Tuning a minibinder against a Clostridium recombinase

The target is a resolvase/invertase-type recombinase catalytic domain-containing protein from Clostridium: MRAAIYSRKSKFTAKGESIENQIEMCKEYCNKNFDEEIEFIIYEDEGFSGGNVDRPQFQQMIKDAKNEKFDALVCYRLDRVSRNVADFSSTLELLQQHDISFISIKEQFDTSTPMGKAMYI

The starting binder is a helical miniprotein of 76 residues: SDFEELLRRVREAESWAEYIEAAKFAKENGVPFEEIVRYRNETGDKKVEKFLYALLIYLYLMGENEEFRELVRLLN

The predicted pose of the binder on its target:
């Protein structure tokens, strides 16, 4: 299984929410919830990001998703993936089209396991 | 109306789980997505914005492909 981890850092929120901690929590979740060998692909953008701000690693991740280079996208929080609902909706549609699972640790969303789906049924 | 009840639930939501329950309510009661999106566009309500994230996630998780795609189109 190949899991993409997307992480984004704000200059003002480095304490307790460091990118290294976010990535580790994403890895721990995946290793605990999947019974298979996992290859992690890390995409990290630094600095403050507003709605239309460039996200070069996010853009590369989207290109890799279109080429089916990974099977799941994992993030610490929903607001790491997007800051507006329109952009988020487009990302989710892309993931669905390519059968890529979406996991957000903080909000506890996981489309890849029966438990994750059962939380919302 | 079901839309007025939805707005009450969204206004009172304090947790992500409550936003997801509101999304379930909207889906189960057939609240028109066009009406929700119009309200958000007209008011800029931050809680309705957060609700729309929850609705997208709910529809995605439940495999409601037609409704999910409709909401994507309305937002874009």
């Amino acid at each position: 299984m190949r899991a993409a981890i997307y992480s984004r850092k704000s200059k003002f929120t480095a304490k307790g929410e460091s990118i290294e901690n976010q990535i580790e929590m994403c890895k721990e979740y995946c290793n605990k919830n999947f019974d298979e060998e996992i290859e992690f692909i890390i995409y990290e953008d630094e600095g403050f990001s507003g709605g239309n701000v460039d996200r070069p690693q996010f853009q590369q991740m989207i290109k890799d998703a279109k080429n089916e280079k990974f099977d799941a996208l994992v993030c610490y929080r929903l607001d790491r993936v997007s800051r507006n609902v329109a952009d988020f909706s487009s990302t989710l549609e892309l993931l669905q089209q390519h059968d890529i699972s979406f996991i957000s640790i903080k909000e506890q969303f996981d489309t890849s396991t029966p438990m994750g789906k059962a939380m919302y049924i | 109306s079901d839309f007025e009840e939805l707005l009450r639930r969204v206004r009172e939501a304090e947790s992500w789980a409550e936003y997801i329950e509101a999304a379930k309510f909207a889906k189960e009661n057939g609240v028109p997505f066009e009406e929700i999106v119009r309200y958000r566009n007209e008011t800029g309500d931050k809680k309705v914005e957060k609700f729309l994230y929850a609705l997208l996630i709910y529809l995605y998780l439940m495999g409601e492909n037609e409704e999910f795609r409709e909401l994507v189109r309305l937002l874009n």

The site centers on a target helix running through Val85, Phe88, Ser89, Leu92 and Gln96, with target Leu78, Phe109 and Thr111 nearby. The binder meets it mainly with helices 4 and 5, helped by helix 2. Every structure and every effect on binding described here comes from computation, not experiment. Each mutant is built on the best design so far, the baseline, and compared with it.

1. The mutation p.Tyr60Asn replaces a helix 4 tyrosine that rests against target Leu92, Gln96 and Thr111. The mutant is predicted to bind worse. It has no reliable modelled pose, perhaps because a small polar amide is a poor partner for the nonpolar Leu92.

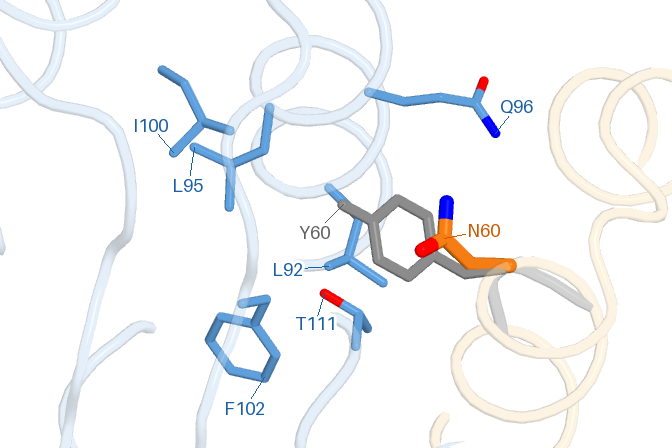
Position 60 with p.Tyr60Asn overlaid on the baseline pose, showing the old side chain in gray, the new one in orange, and target residues including Leu92, Gln96 and Thr111 in blue. These views use one predicted model apiece and draw its polar contacts as dashes; the text counts only contacts that most of the models share.

2. This mutant pairs p.Trp16Ile with p.Leu56Trp. Binder Trp16 touches target Leu78 and Glu107, while binder Leu56 touches target Ser89. Predicted binding is reduced, and the binder's placement becomes uncertain. Losing a broad ring in helix 2 or crowding helix 4 with one could be responsible.

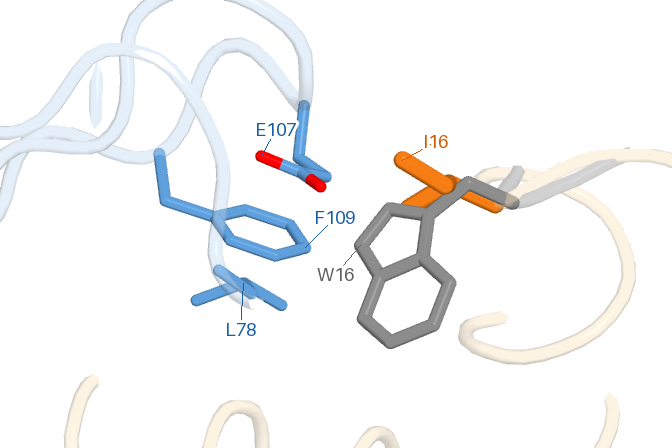
The mutation p.Trp16Ile overlaid on the baseline pose, with target Leu78, Glu107 and Phe109.

3. In helix 5, p.Val72Tyr changes a valine that sits against target Ser89. The mutant ranks worse. No convincing pose emerges, and the ring may be too large for the space between the helices.

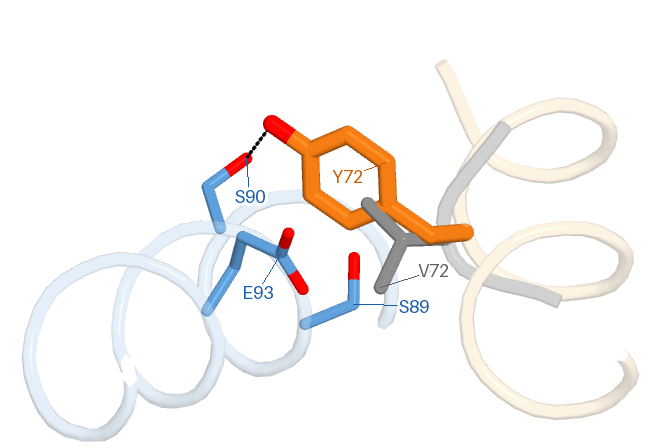
The mutation p.Val72Tyr beside target Ser89, Ser90 and Glu93.

4. Near the binder's C-terminus, p.Leu75Thr alters a contact with target Val85. By the model, this mutant is less likely to bind. Its pose is unresolved, but a shorter, more polar side chain plausibly covers the valine less well.

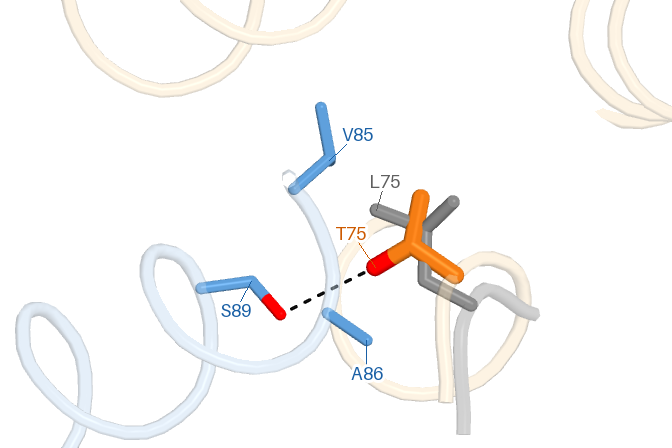
The mutation p.Leu75Thr with target Val85, Ala86 and Ser89.

5. With p.Leu75His, the same leucine facing target Val85 becomes an imidazole-bearing residue. The change is predicted to diminish binding. No dependable contacts can be read, though a polar ring probably suits this nonpolar spot poorly.

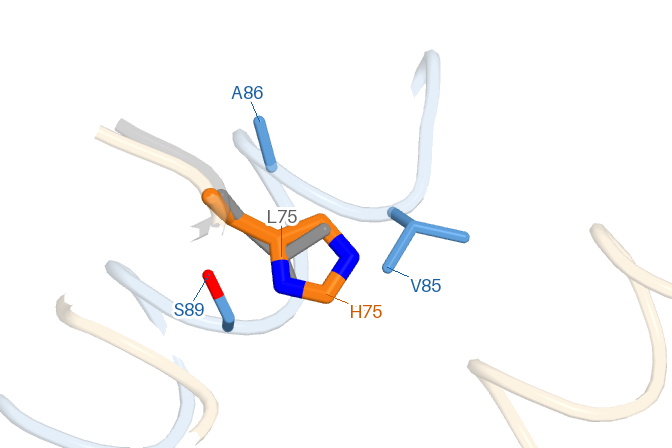
The mutation p.Leu75His with target Val85, Ala86 and Ser89.

6. The mutation p.Leu56Ile moves the branch point of a helix 4 side chain lying on target Ser89. Predicted binding is essentially unchanged, so leucine stays. Isoleucine touches both Phe88 and Ser89 of the target, suggesting that either isomer fits.

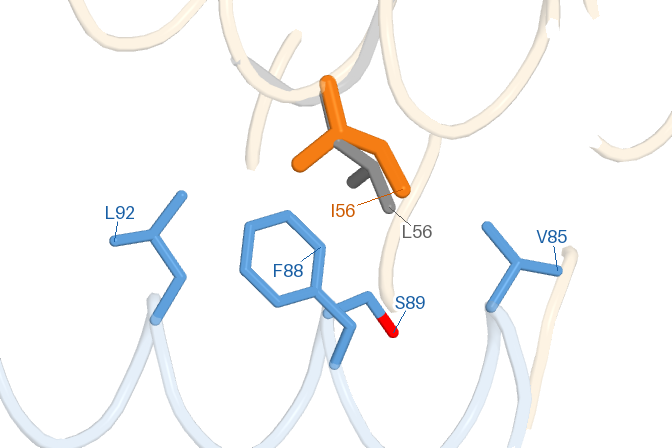
The mutation p.Leu56Ile among target Val85, Phe88, Ser89 and Leu92.

7. Two helix 4 mutations come together, p.Glu49Thr and p.Tyr53His. Both original residues contact target Val85 and hydrogen-bond to its backbone, and the tyrosine also bonds to the backbone of target Asn84 and touches Phe88. The pair ranks worse. With no trustworthy pose, a weakened hold on this stretch is only an inference, and either mutation could be the cause.

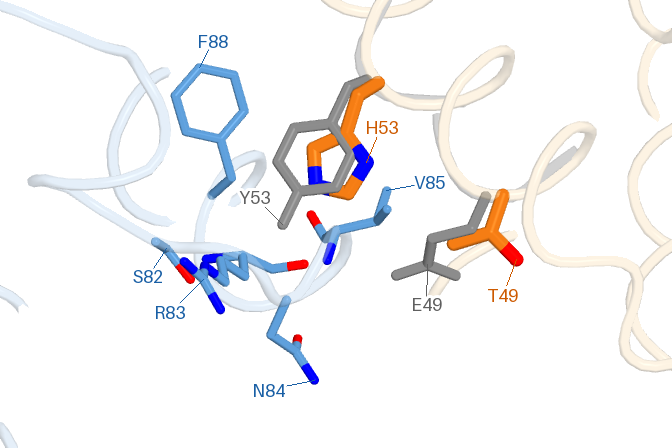
The mutations p.Glu49Thr and p.Tyr53His near target Asn84, Val85 and Phe88.

8. In helix 2, p.Ile20Phe replaces a residue that leans on target Tyr120. The mutant ranks about the same and is not kept. Phenylalanine makes no consistent target contact, which suggests that the original one contributes little.

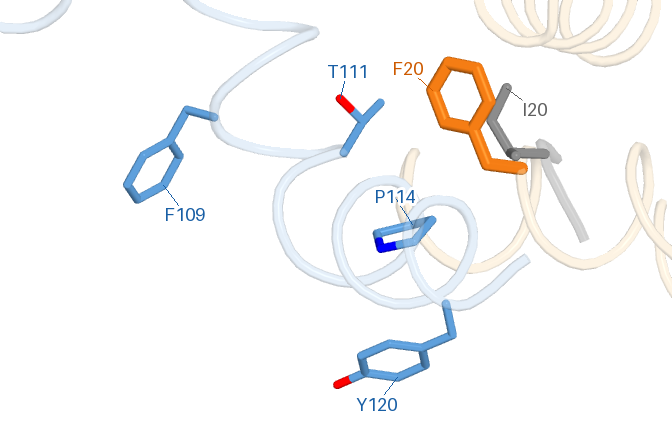
The mutation p.Ile20Phe with target Phe109, Thr111, Pro114 and Tyr120.

9. The mutation p.Tyr53Gln exchanges the ring that meets target Asn84, Val85 and Phe88 for a flexible amide. Predicted binding holds roughly level, and tyrosine remains. Glutamine still touches Val85 and Phe88 and hydrogen-bonds to target Ser82, possibly making up for the lost backbone bonds.

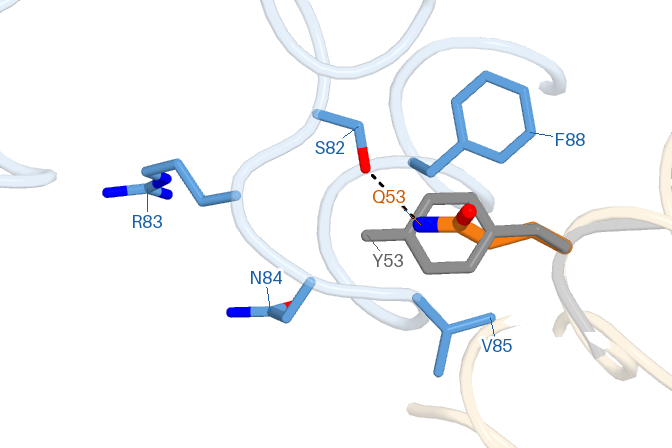
The mutation p.Tyr53Gln beside target Ser82, Asn84, Val85 and Phe88.

10. In helix 5, p.Arg73Met changes an arginine with no lasting target contact. The ranking scarcely moves, so the baseline stands. Methionine does not engage the target either, which likely explains the indifference.

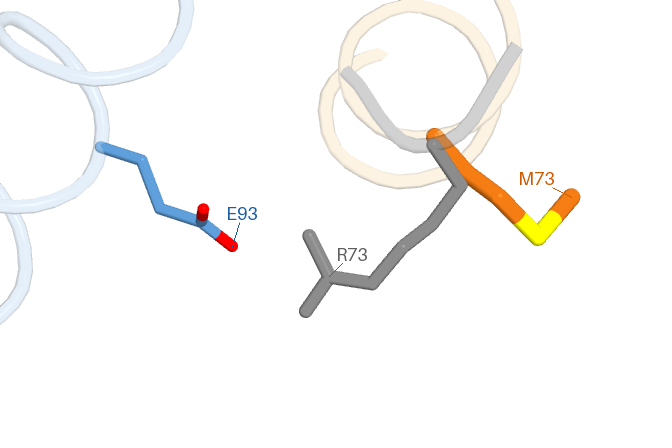
The mutation p.Arg73Met with target Glu93.

11. The mutation p.Leu75Met swaps the leucine on target Val85 for an unbranched nonpolar residue. This mutant is predicted to bind worse and cannot be placed with confidence. Hydrophobicity alone seems insufficient here, so leucine's shape may matter.

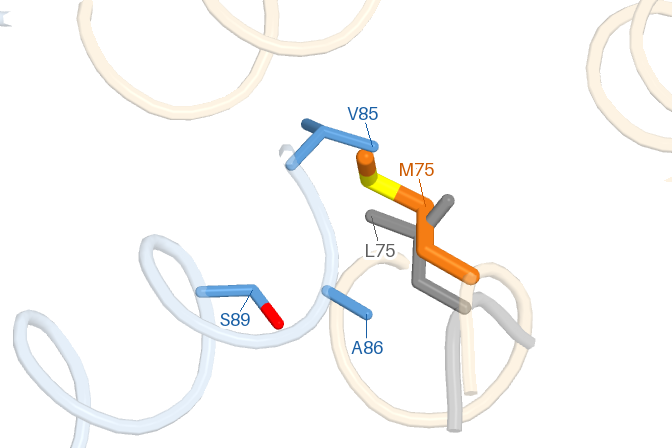
The mutation p.Leu75Met overlaid on the baseline pose, with target Val85, Ala86 and Ser89.

12. In helix 4, p.Ile57Tyr replaces an isoleucine touching target Phe88 and Phe109. Predicted binding is greatly improved, and this becomes the baseline. Tyrosine lies against Phe109, on a target strand, while binder Leu61 loses contact with target Thr111. Pairing two aromatic rings may help, but the contacts alone do not explain so large a gain.

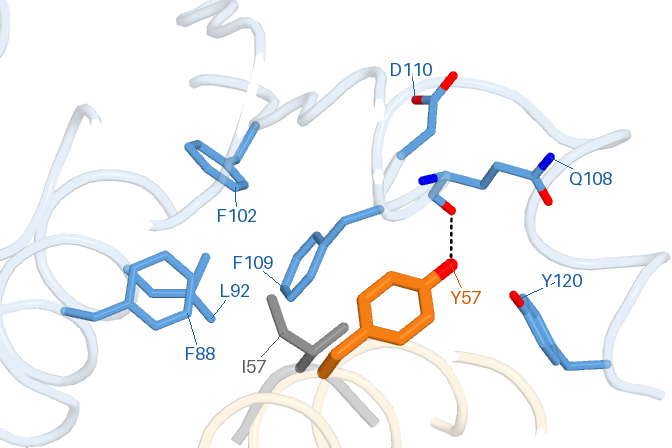
The mutation p.Ile57Tyr among target Phe88, Leu92, Phe109 and Asp110.

13. Next come p.Leu52Ile and p.Asn76Ile. In the current baseline, binder Leu52 touches target Val85, and the binder's terminal Asn76 hydrogen-bonds to target Ser89 and Ser90. The mutant ranks far worse and lacks a credible pose. An isoleucine side chain cannot bond to those serines, although altered packing at position 52 may also contribute.

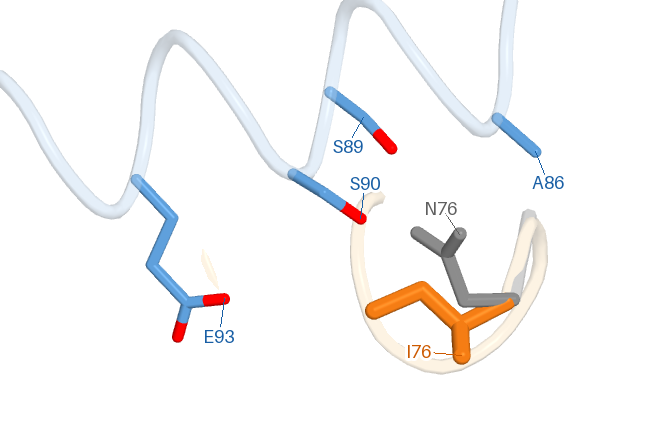
The mutation p.Asn76Ile near target Ala86, Ser89, Ser90 and Glu93.

14. On its own, p.Asn76His offers target Ser89 and Ser90 a different hydrogen-bonding partner. Predicted binding is reduced. Histidine bonds to both serines and also engages target Ala86 through packing and a backbone hydrogen bond, but the pose shifts. Accommodating the ring may cost more than the added contacts return.

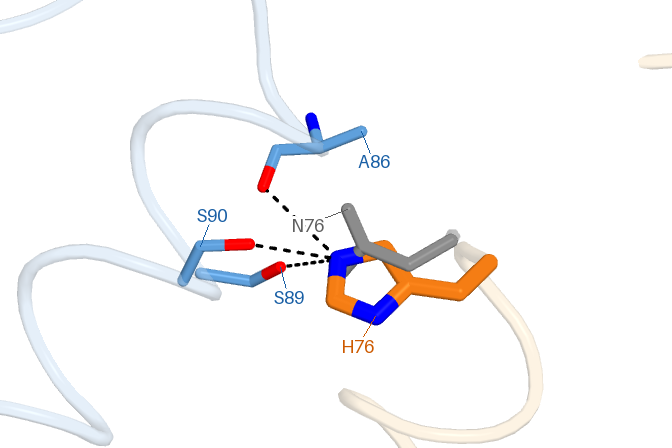
The mutation p.Asn76His with target Ala86, Ser89 and Ser90.

15. Toward the end of helix 4, p.Leu61Lys replaces a leucine now resting on target Lys117 and Tyr120. It is predicted to boost binding and is carried forward. The new lysine hydrogen-bonds to the backbone of target Asp110, Thr113 and Met115 (the last through its own backbone) and to the Thr113 side chain, while lying along Thr113, Pro114 and Met115. Binder Tyr57 gains contact with target Asp110 and Met115, and binder Tyr58 also reaches Met115. A long chain tipped with an amine probably suits the exposed oxygens around this loop.

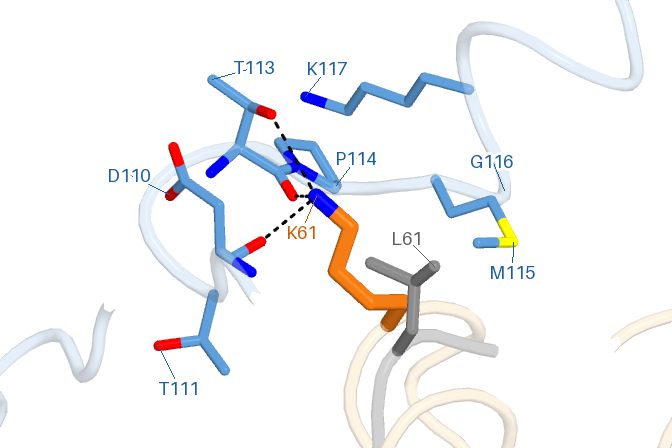
The mutation p.Leu61Lys beside target Asp110, Thr113, Pro114 and Met115.

16. This mutant combines p.Arg40Met and p.Leu75Ile. Binder Arg40, in helix 3, only grazes target Asn84, Val85 and Ala86, while binder Leu75 sits against the latter two. The mutant is predicted to bind far worse. Methionine brushes Val85 and isoleucine keeps both of leucine's partners, so the contacts offer little explanation. Either the lost charge or the changed branching could matter.

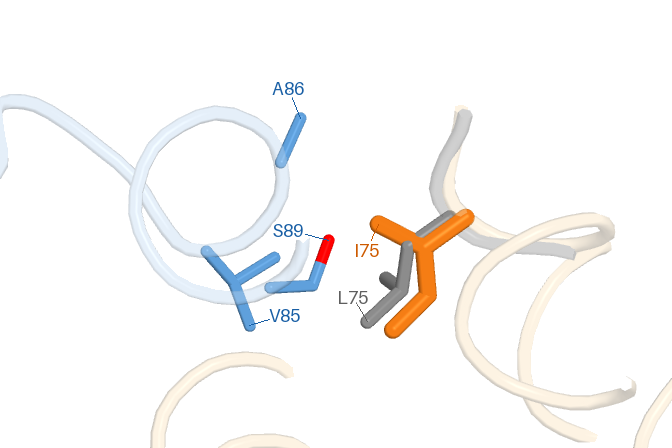
The mutation p.Leu75Ile with target Val85, Ala86 and Ser89.

17. Two binder tyrosines change in p.Tyr53Met and p.Tyr60Val. The first touches target Leu78, Val85 and Phe88 and hydrogen-bonds to Ser82 and the backbone of Asn84 and Val85. The second covers target Leu92, Gln96 and Thr111. The mutant ranks far better and becomes the baseline. Methionine nestles against target Leu78, Asn84, Val85 and Phe88, and valine retains Leu92 and Thr111. Binder Trp16 loses a hydrogen bond to the backbone of target Glu107, and binder Tyr57 and Tyr58 leave target Met115. Smaller nonpolar side chains may fit these hydrophobic patches more closely, but neither mutation can be credited alone.

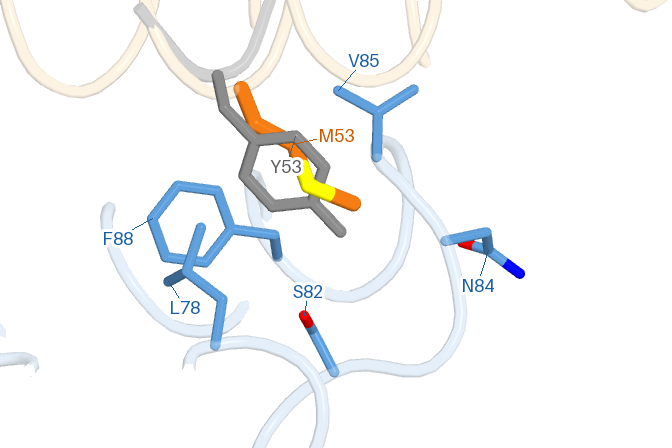
The mutation p.Tyr53Met among target Leu78, Asn84, Val85 and Phe88.

18. The mutation p.Glu49Tyr replaces a glutamate that touches target Asn84 and Val85 and hydrogen-bonds to the Val85 backbone. By the model, the mutant is much less likely to bind. Tyrosine keeps both neighbors but loses the bond, and binder Leu52, Met53 and Val60 lose contact with target Val85, Asn84 and Leu92, respectively. The carboxylate probably anchors helix 4 at the start of the target helix, where backbone NH groups are typically free.

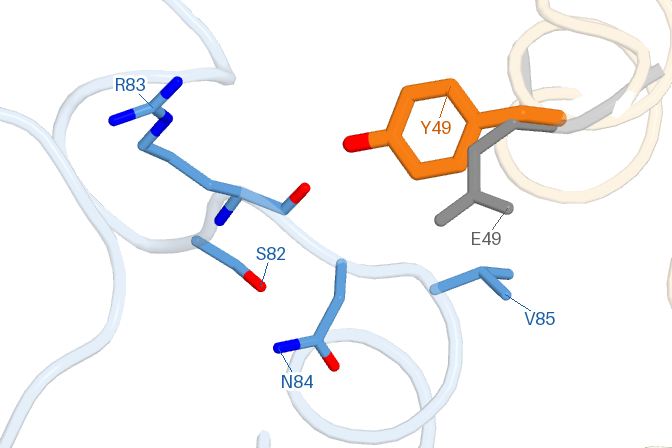
The mutation p.Glu49Tyr near target Ser82, Arg83, Asn84 and Val85.

The best design is mutant 17, which carries p.Tyr53Met, p.Ile57Tyr, p.Tyr60Val and p.Leu61Lys. It has a confidently modelled interface and is predicted to bind far better than the start.

Its sequence is: SDFEELLRRVREAESWAEYIEAAKFAKENGVPFEEIVRYRNETGDKKVEKFLMALLYYLVKMGENEEFRELVRLLN

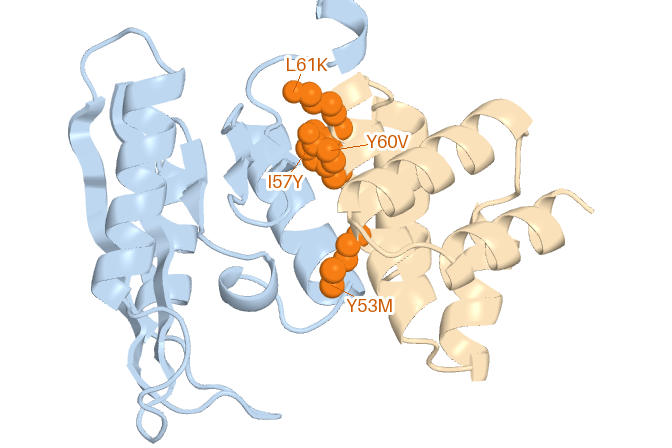
The whole final complex, with the target in pale blue, the binder in pale orange and side chains that differ from the start as orange spheres.

Against this target, the predictions favor a nonpolar center with polar anchors at its edges. In the center, they favor binder Tyr57 against target Phe109, and binder Met53 and Val60 as a pair, over target Phe88 and Leu92 respectively. Binder position 56 accepts leucine or isoleucine, position 72 prefers compact valine to tyrosine, and position 75 does best with leucine on target Val85. Binder Trp16 and Phe68 add aromatic packing, though neither is tested alone.

At the edges, the predictions favor binder Glu49 at the backbone of target Val85, binder Lys61 along target Asp110 to Met115, and binder Asn76 at target Ser89 and Ser90. They argue against the rings tried at binder positions 49, 72 and 76, against asparagine at 60, and against replacing Leu75, even with nonpolar methionine.